A tyrosine on a short helix marked the binding site of the target, the UPF0310 protein SAMN05444484_101355 from Flavobacterium. A 93-residue minibinder approached it with two helices and laid its N-terminal loop alongside. All structures and changes in binding described here came from computation, not experiment.

Target sequence: MSRYWIAAISKEHAQLAINGNFIQVCHGKEAPLKRMKQDDYILIYSSKIKMTENEKYQMFTALGKVSDDRVYSFQMTEQFKPFRRNIEFLKCNEVSILPMIENLEFITDKKHWGYPFRYGFFEINENDFNFITSKMICDETILANRK

Starting binder: QEYEEDLSDEELYKFLKNDLASRKEYFLENGDEAVRDYLDLVTFVLAKSIEDRELAYEIYKIYRDFLKENGYDEIAKEFLEDFKSYFPDFEDQ

Backbone model:
């Protein structure tokens, strides 16, 4: 049975992930990626376009499926070798989280709704996944073949 | 009512305490790896989201005490090592 995950990643880094068919979470940590399995699904939430800016974006910016069982390190710079996992990204629209907050079960404190995203990576239930993706996808056949 | 994404250090402190308290049954059902997975995320919050060092130390001690009180002594040693990798001057009492 597939599990469903959210990663909190800037839009800039979400674009890199989509272009490269990978995900890095929690500044390149290995352990979170090892909790996933092939055929799990992941949503990217982007609070900001760039990590260094204060302007709010507050969008779900990507949807993907874990495409294999490898967790591997990748030398991005001389000083940074994060862990990655391969993702097949699906066609989707970006959607604002703001009208969803009251309906999302994983947000237990609606006043301070940002707290789960501070962990950087966490699991959600199928109801929340379906609720979010129903707003992101025009072609329902993409998810209809889930096992 | 105002909904805010950003949390102050004090709000994160209260959240982390409540979250830890809510996970006790989950840890019993899912074993030691569930505890380790959660602490890795907690260390990330302490290193990257809490600005007040003294508060980060206070939160660490709450988690350390929880681990020792619930029989997770080996994990408590691992948690200290991970925490000190981000806070090398920390002296655990």
């Amino acid at each position: 049975m597939s599990r469903y995950w959210i990663a909190a990643i800037s839009k800039e880094h979400a674009q890199l992930a989509i272009n490269g068919n990978f995900i890095q979470v929690c500044h390149g940590k290995e352990a979170p990626l090892k909790r996933m399995k092939q055929d799990d699904y992941i949503l990217i939430y982007s609070s900001k376009i760039k990590m260094t800016e204060n302007e709010k974006y507050q969008m779900f910016t990507a949807l993907g499926k874990v495409s294999d069982d490898r967790v591997y390190s990748f030398q991005m710079t001389e000083q940074f070798k994060p862990f990655r996992r391969n993702i097949e990204f699906l066609k989707c629209n970006e959607v604002s989280i703001l009208p969803m907050i009251e309906n999302l079960e994983f947000i237990t404190d609606k006043k301070h709704w940002g707290y789960p995203f501070r962990y950087g990576f966490f699991e959600i239930n199928e109801n929340d996944f379906n609720f979010i993706t129903s707003k992101m996808i025009c072609d329902e056949t993409i998810l209809a073949n889930r096992k | 009512q105002e909904y805010e994404e950003d949390l102050s250090d004090e709000e994160l402190y209260k959240f982390l305490k409540n979250d830890l308290a809510s996970r006790k049954e989950y840890f019993l059902e899912n074993g030691d790896e569930a505890v380790r997975d959660y602490l890795d995320l907690v260390t990330f919050v302490l290193a990257k989201s809490i600005e007040d060092r003294e508060l980060a130390y206070e939160i660490y001690k709450i988690y350390r005490d929880f681990l020792k009180e619930n029989g997770y002594d080996e994990i408590a040693k691992e948690f200290l090592e991970d925490f000190k990798s981000y806070f090398p001057d920390f002296e655990d009492q």

Each candidate carried substitutions in the binder and was compared with the baseline, the best design up to that point.

The first candidate combined Glu4Met, Glu5Pro, Glu11Phe and Phe44Ala, and was predicted to be very harmful. No reliable complex emerged. In the baseline, Glu4 paired its backbone with the target's Lys111 and Trp113, while Glu5 hydrogen-bonded to the target's Tyr45, Ser47 and Gln58. Glu11 bonded to the target's His112, and Phe44 rested on its Cys26, His27, Lys29 and Tyr119. Proline cannot make glutamate's side-chain bonds, nor can alanine fill a ring's space, but no single substitution could be blamed.

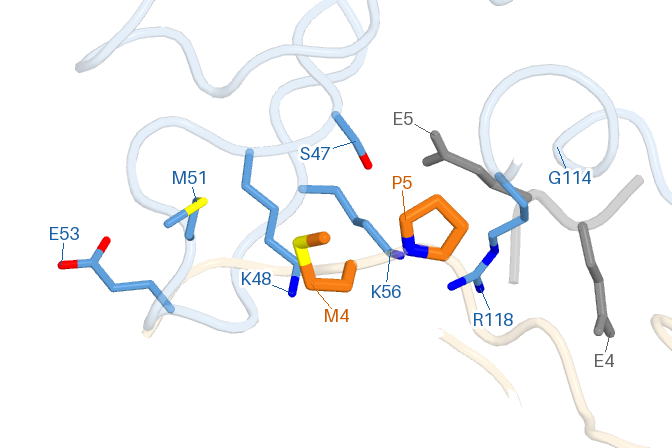
Glu5Pro and Glu4Met overlaid on the baseline pose near target Ser47, Lys56 and Arg118, with old side chains gray, new ones orange and target residues blue. In every panel, a dashed line is a polar contact in that particular model; the discussion ignores those that don't recur across predictions.

Leu41Met was predicted to be helpful. Both side chains, on the binder's second helix, lay against the target's Tyr119. The binder's Val45 gained contact with target Arg118, while its Tyr38 lost a hydrogen bond to Tyr119. Flexible, unbranched methionine may have let the helix settle more comfortably. This candidate became the baseline.

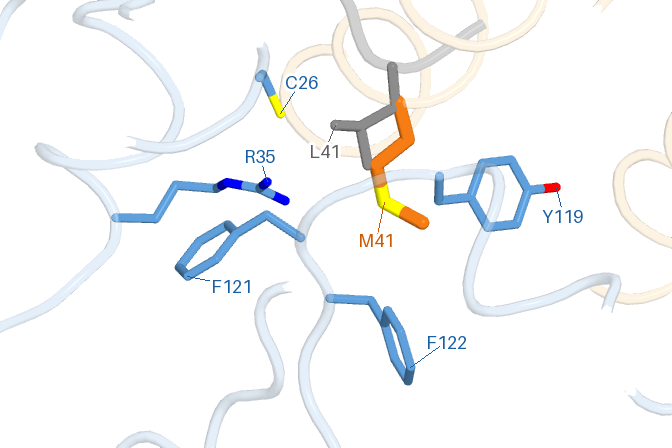
Leu41Met with target Tyr119, Phe121 and Phe122.

With Glu5Thr and Val45Asp, predicted affinity was much lower, and the binder's placement became uncertain. Threonine was probably too short for the polar partners of Glu5, and aspartate put a charge where valine had covered the target's Arg118 and Tyr119. Either could have been responsible.

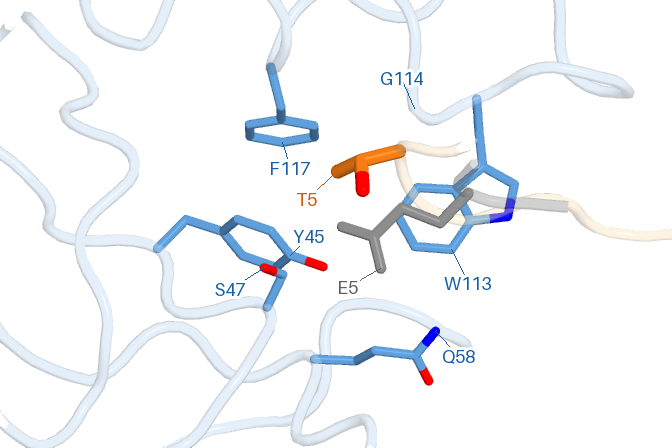
Glu5Thr with target Tyr45, Ser47, Gln58 and Trp113.

Asp82Ser, on the fourth helix, scored below the baseline. Aspartate had formed a salt bridge with the target's Lys29, whereas the neutral serine held no lasting contact. The binder's Tyr86 came to rest against that lysine, but apparently could not make up for the lost charge pair.

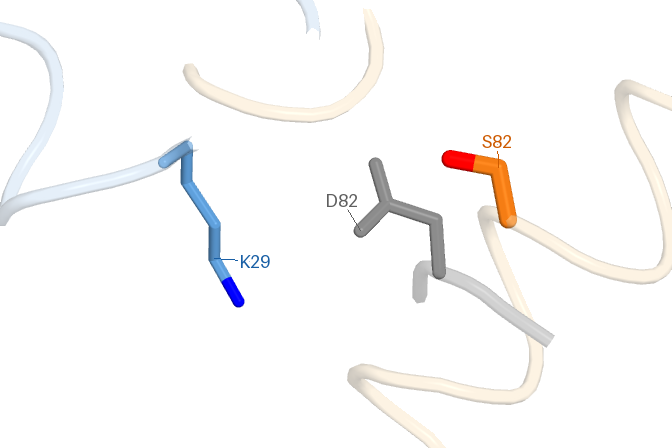
Asp82Ser with target Lys29.

Together, Glu2Arg, Glu4Arg, Leu16Asn and Asp37Asn were computed to be strongly unfavorable. The binder had no dependable pose. Leu16 had lain against the target's Tyr119 and Asp37 had formed a salt bridge with its Arg35, interactions that asparagine is poorly suited to replace. The arginines entered the loop near target Lys111, and their share in the result could not be separated.

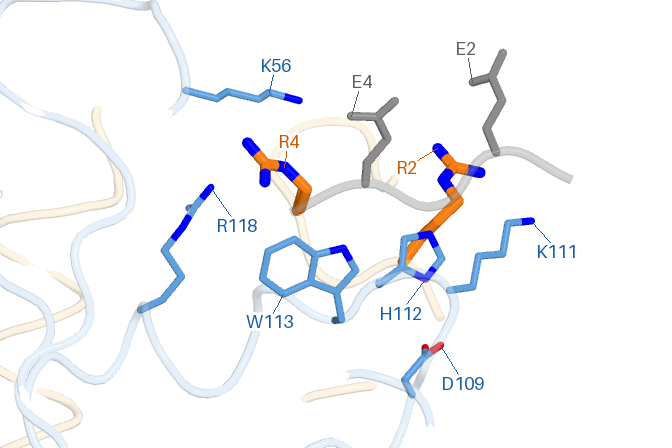
Glu4Arg and Glu2Arg overlaid on the baseline pose near target Lys111, His112 and Trp113.

Glu11Phe alone lowered predicted affinity sharply. On the first helix, a hydrogen bond to the target's His112 gave way to simple packing against it. The binder's Leu7, Leu12 and Phe15 also lost contact with target Gly114, Arg118 and Asp109, respectively. The bulky ring seems to have both removed a polar partner and unsettled its neighbors.

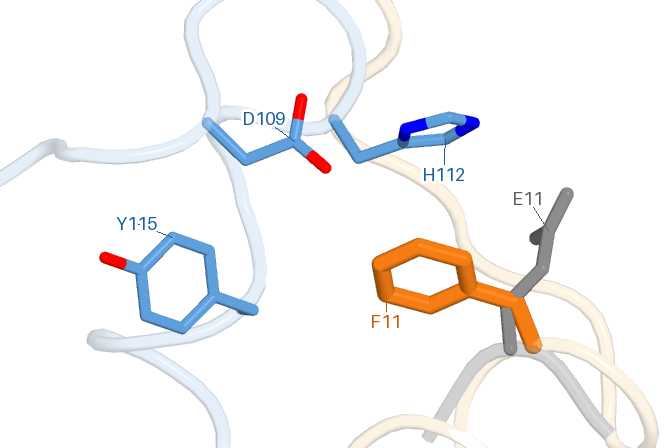
Glu11Phe with target Asp109, His112 and Tyr115.

The candidate bearing Gln1Asp and Glu5Asn scored far below the baseline. Gln1 had only grazed the target, and Asp1 found no steady partner. Asn5 gave up the bonds to the target's Tyr45, Ser47 and Gln58, making a backbone hydrogen bond to its Arg118 instead. The pose shifted, and the binder's Glu4 left its backbone pairing to bond with target Tyr45, as though the loop had slipped along the surface.

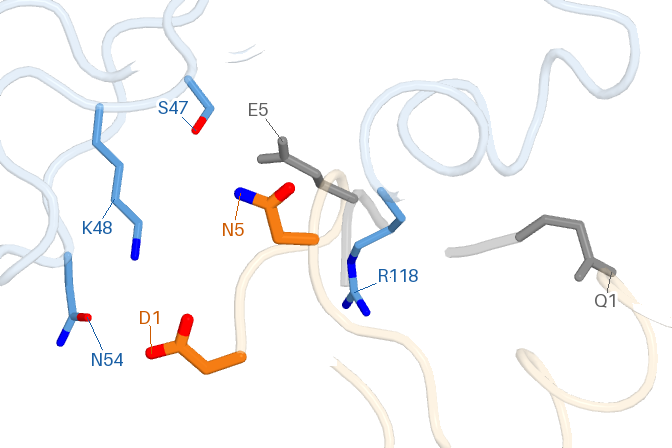
Glu5Asn and Gln1Asp near target Ser47, Asn54 and Arg118, with the baseline binder overlaid on the new pose.

Phe15Ile with Val42Phe was predicted to be very harmful. The complex could not be modelled with confidence. Phe15 had lain across the target's Asp109, His112 and Tyr115, while Val42 scarcely reached its Tyr119. A beta-branched residue at 15 might have fitted badly, or a ring at 42 might have crowded the binder's own helices.

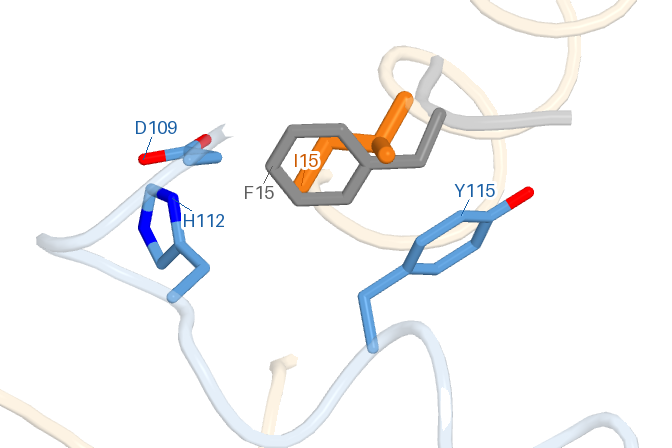
Phe15Ile with target Asp109, His112 and Tyr115.

For Glu5Asp and Asp6Asn, predicted affinity fell steeply. Asn6 lost the salt bridge to the target's Arg118, and Asp5 left its polar partners for the target's Tyr115 and Arg118. The pose again shifted, with the binder's Glu4 abandoning its backbone pairing and bonding to target Tyr45 and Gln58. That a neighboring glutamate moved in suggests this pocket needs glutamate's length as well as its charge.

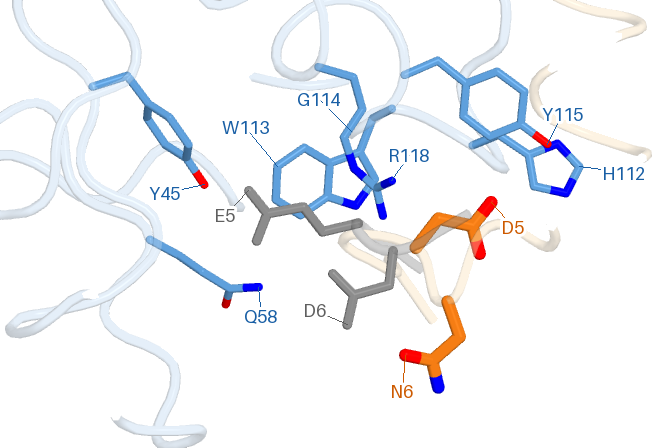
Glu5Asp and Asp6Asn with target Tyr45, Gln58, Tyr115 and Arg118.

Phe44Ile was computed to be unfavorable. The phenylalanine on the second helix had spanned the target's Cys26, His27, Tyr119 and Gly120, but isoleucine reached only Cys26. Hydrophobicity without the ring's breadth appeared to be insufficient.

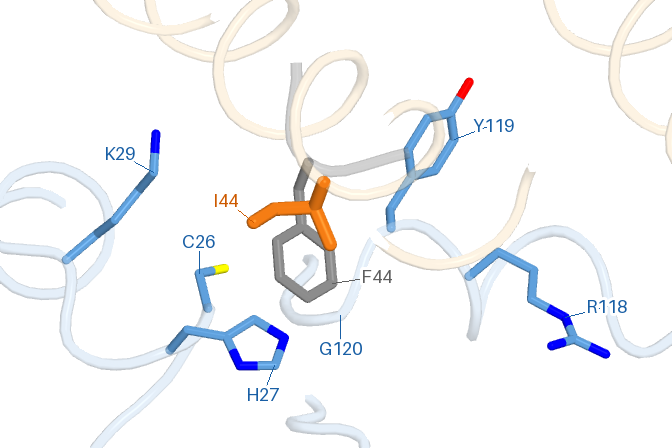
Phe44Ile with target Cys26, His27, Tyr119 and Gly120.

Pairing Glu5Thr with Phe44Ile gave a much lower predicted affinity. No trustworthy pose remained. This candidate removed both the glutamate that anchored the loop and the ring that seated the second helix. It fared worse than Phe44Ile alone, which suggests that threonine at 5 carried a cost of its own.

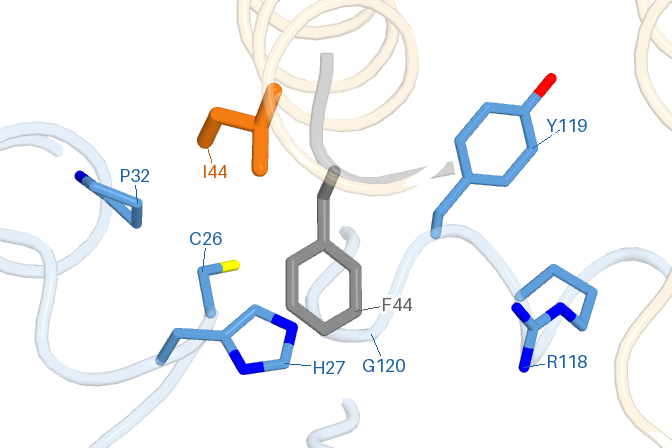
Phe44Ile with target Cys26, His27, Pro32 and Tyr119.

Glu4Lys and Lys48Asp together scored above the baseline. Lys4 preserved the backbone bonds to the target's Lys111 and Trp113, which need no particular side chain, and added contact with its His112. On the second helix, Asp48 hydrogen-bonded to target His27, as the lysine had. The binder's Glu5 gained a salt bridge with target Lys56, while its Asp6 and Asp37 lost theirs with Arg118 and Arg35. The gain could not be assigned to either substitution, and both entered the baseline.

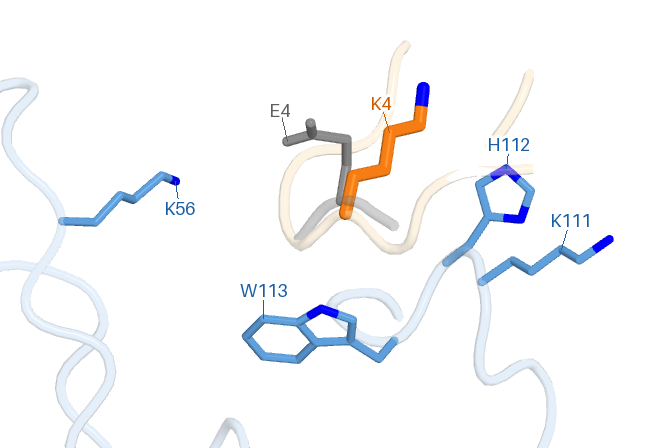
Glu4Lys with target Lys111, His112 and Trp113.

The combination of Glu2Arg, Tyr3Trp, Glu5Asp and Val42Ala was predicted to be highly harmful. Tyr3 had hydrogen-bonded to the target's Glu102 and lain against its Lys110 and Lys111. In a shifted pose, Trp3 lay instead against target Ile9, Ser10, Lys48 and Met51. Asp5 turned to target Arg118, and Lys4 lost its backbone pairing. Positions 2 and 42 remained marginal to the interface, so the displaced loop was the likeliest explanation.

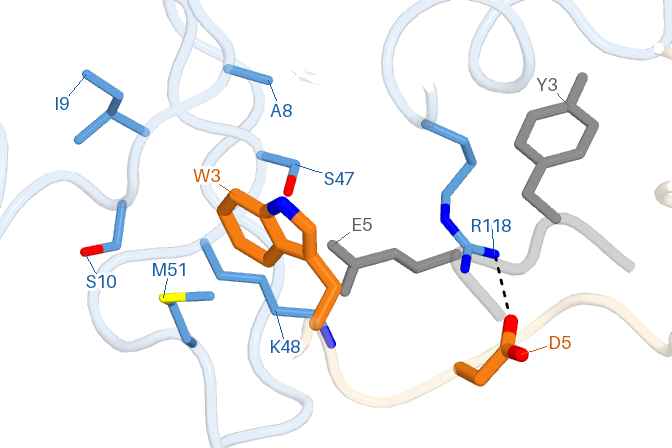
Tyr3Trp and Glu5Asp near target Ile9, Met51 and Arg118, with the baseline binder overlaid on the new pose.

Met41Lys, Phe44Asn, Val45Ile and Ser49Ala, all on the second helix, were jointly predicted to be harmless, scoring about level with the baseline. Lys41 lay along the target's Tyr119 and Phe122, and Ile45 extended to its Tyr115. Asn44 gave up much of the ring's packing but hydrogen-bonded to the backbone of target Arg118, which Ala49 only brushed. Elsewhere, salt bridges formed with the target's Arg35 and Arg118, while the first helix lost some contacts. Gains and losses may have cancelled, and the baseline was kept.

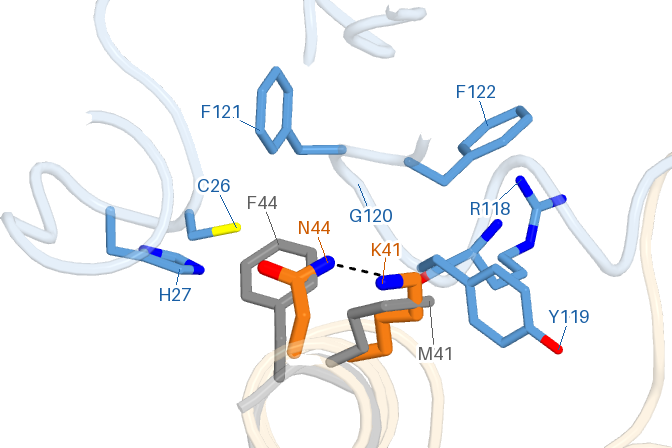
Phe44Asn and Met41Lys with target Arg118, Tyr119 and Phe122.

Ala47Gly was computed to be strongly unfavorable. The binder could no longer be placed with confidence, although Ala47 had made no steady contact with the target. Glycine can loosen a helix, but the contacts did not explain this result.

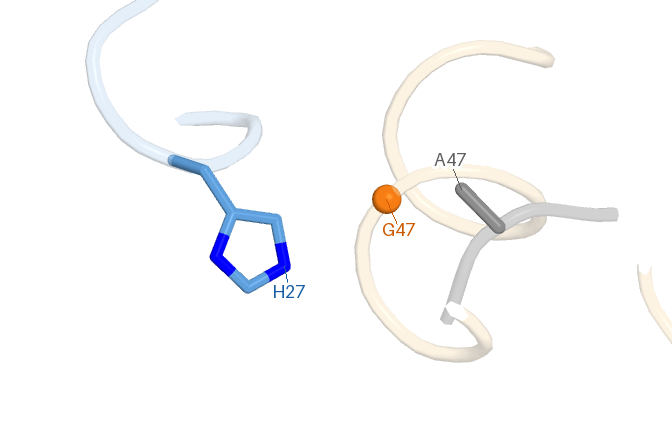
Ala47Gly with target His27.

Predicted affinity was higher with Phe15Leu, Tyr38Phe, Val45Ile and Ala47Gly. Leu15 kept contact with the target's His112 and Tyr115 but not its Asp109, and the larger Ile45 added Tyr115 to valine's contacts with Arg118 and Tyr119. Phe38, lacking a hydroxyl, lost its hydrogen bond to target Tyr119, and the binder's Arg23 formed one instead. Binder Leu16 also reached Tyr115, and Ser49 bonded to Arg118. Closer packing around Tyr115 may have helped, though no substitution could be credited alone. Gly47 stayed clear of the target, and its earlier cost evidently depended on context. All four were carried forward.

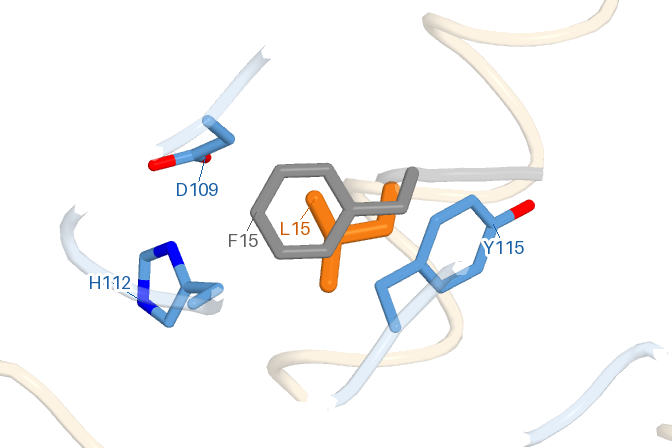
Phe15Leu with target Asp109, His112 and Tyr115.

Phe44Leu scored far below this baseline. Leucine still touched the target's Cys26 and His27 but fell short of its Tyr119 and Gly120. The binder's Arg23 also lost its bond to Tyr119, and Ile45 its contact with Tyr115. Like isoleucine, leucine seemed unable to bridge the patch, and it lacked the polar group with which asparagine had found another hold.

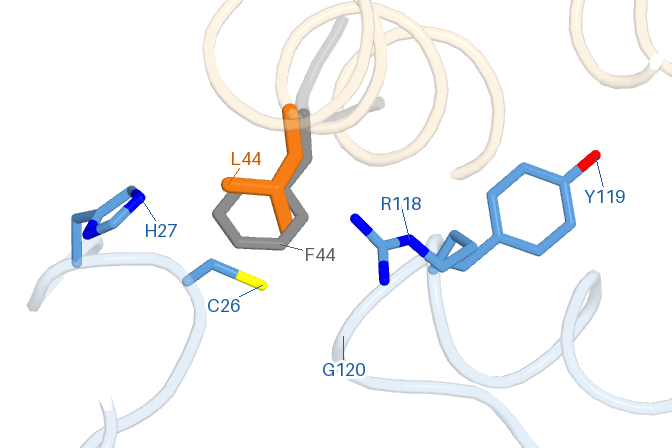
Phe44Leu with target Cys26, His27, Tyr119 and Gly120.

Asp19Ala was predicted to be harmful. From the first helix, the aspartate had hydrogen-bonded to the target's Tyr115 and Tyr119, which alanine hardly reached. The bond from binder Arg23 to Tyr119 disappeared too, as did the contacts of Leu16 and Ile45 with Tyr115. The carboxylate probably held both tyrosines in position for the surrounding side chains.

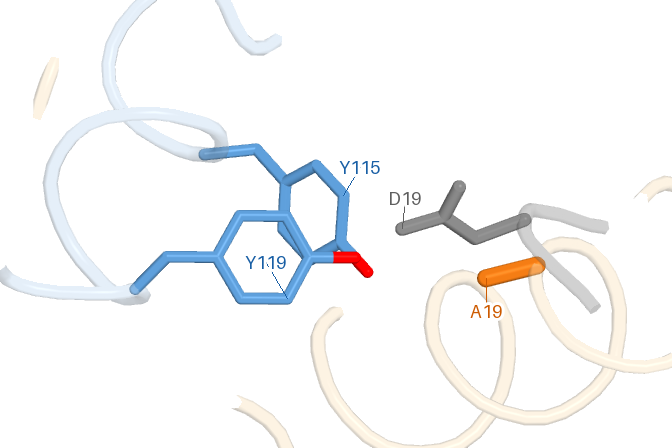
Asp19Ala with target Tyr115 and Tyr119.

The best design therefore carried Glu4Lys, Phe15Leu, Tyr38Phe, Leu41Met, Val45Ile, Ala47Gly and Lys48Asp. It scored far above the starting binder, and its interface was modelled with confidence.

Final binder: QEYKEDLSDEELYKLLKNDLASRKEYFLENGDEAVRDFLDMVTFILGDSIEDRELAYEIYKIYRDFLKENGYDEIAKEFLEDFKSYFPDFEDQ

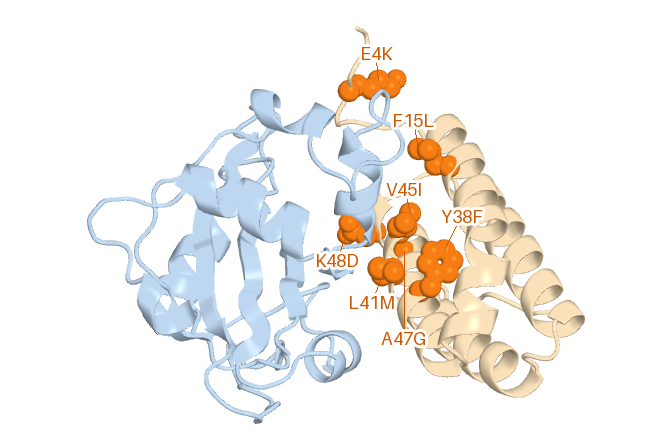
The final complex, with the target pale blue, the binder pale orange and side chains that differ from the start as orange spheres.

Against this target, the predictions favored a binder that surrounds Tyr115 and Tyr119 with aliphatic side chains, at binder positions 15, 16, 41 and 45, and offers both hydroxyls an aspartate at 19. They favored phenylalanine at 44, spanning the target's Cys26, His27, Tyr119 and Gly120, although asparagine was tolerated alongside other substitutions. In the loop, they favored backbone pairing at 4 and a glutamate at 5 reaching the target's Tyr45, Ser47, Gln58 and Lys56. Every candidate that replaced this glutamate scored far lower, though each carried other changes too. At the rim, the preferred side chains were acidic: Glu11 near the target's His112 and Asp82 opposite its Lys29. The changes to avoid were a branched aliphatic residue at 44, a ring at 11, loss of the carboxylate at 5, 19 or 82, and glycine at 47 on its own.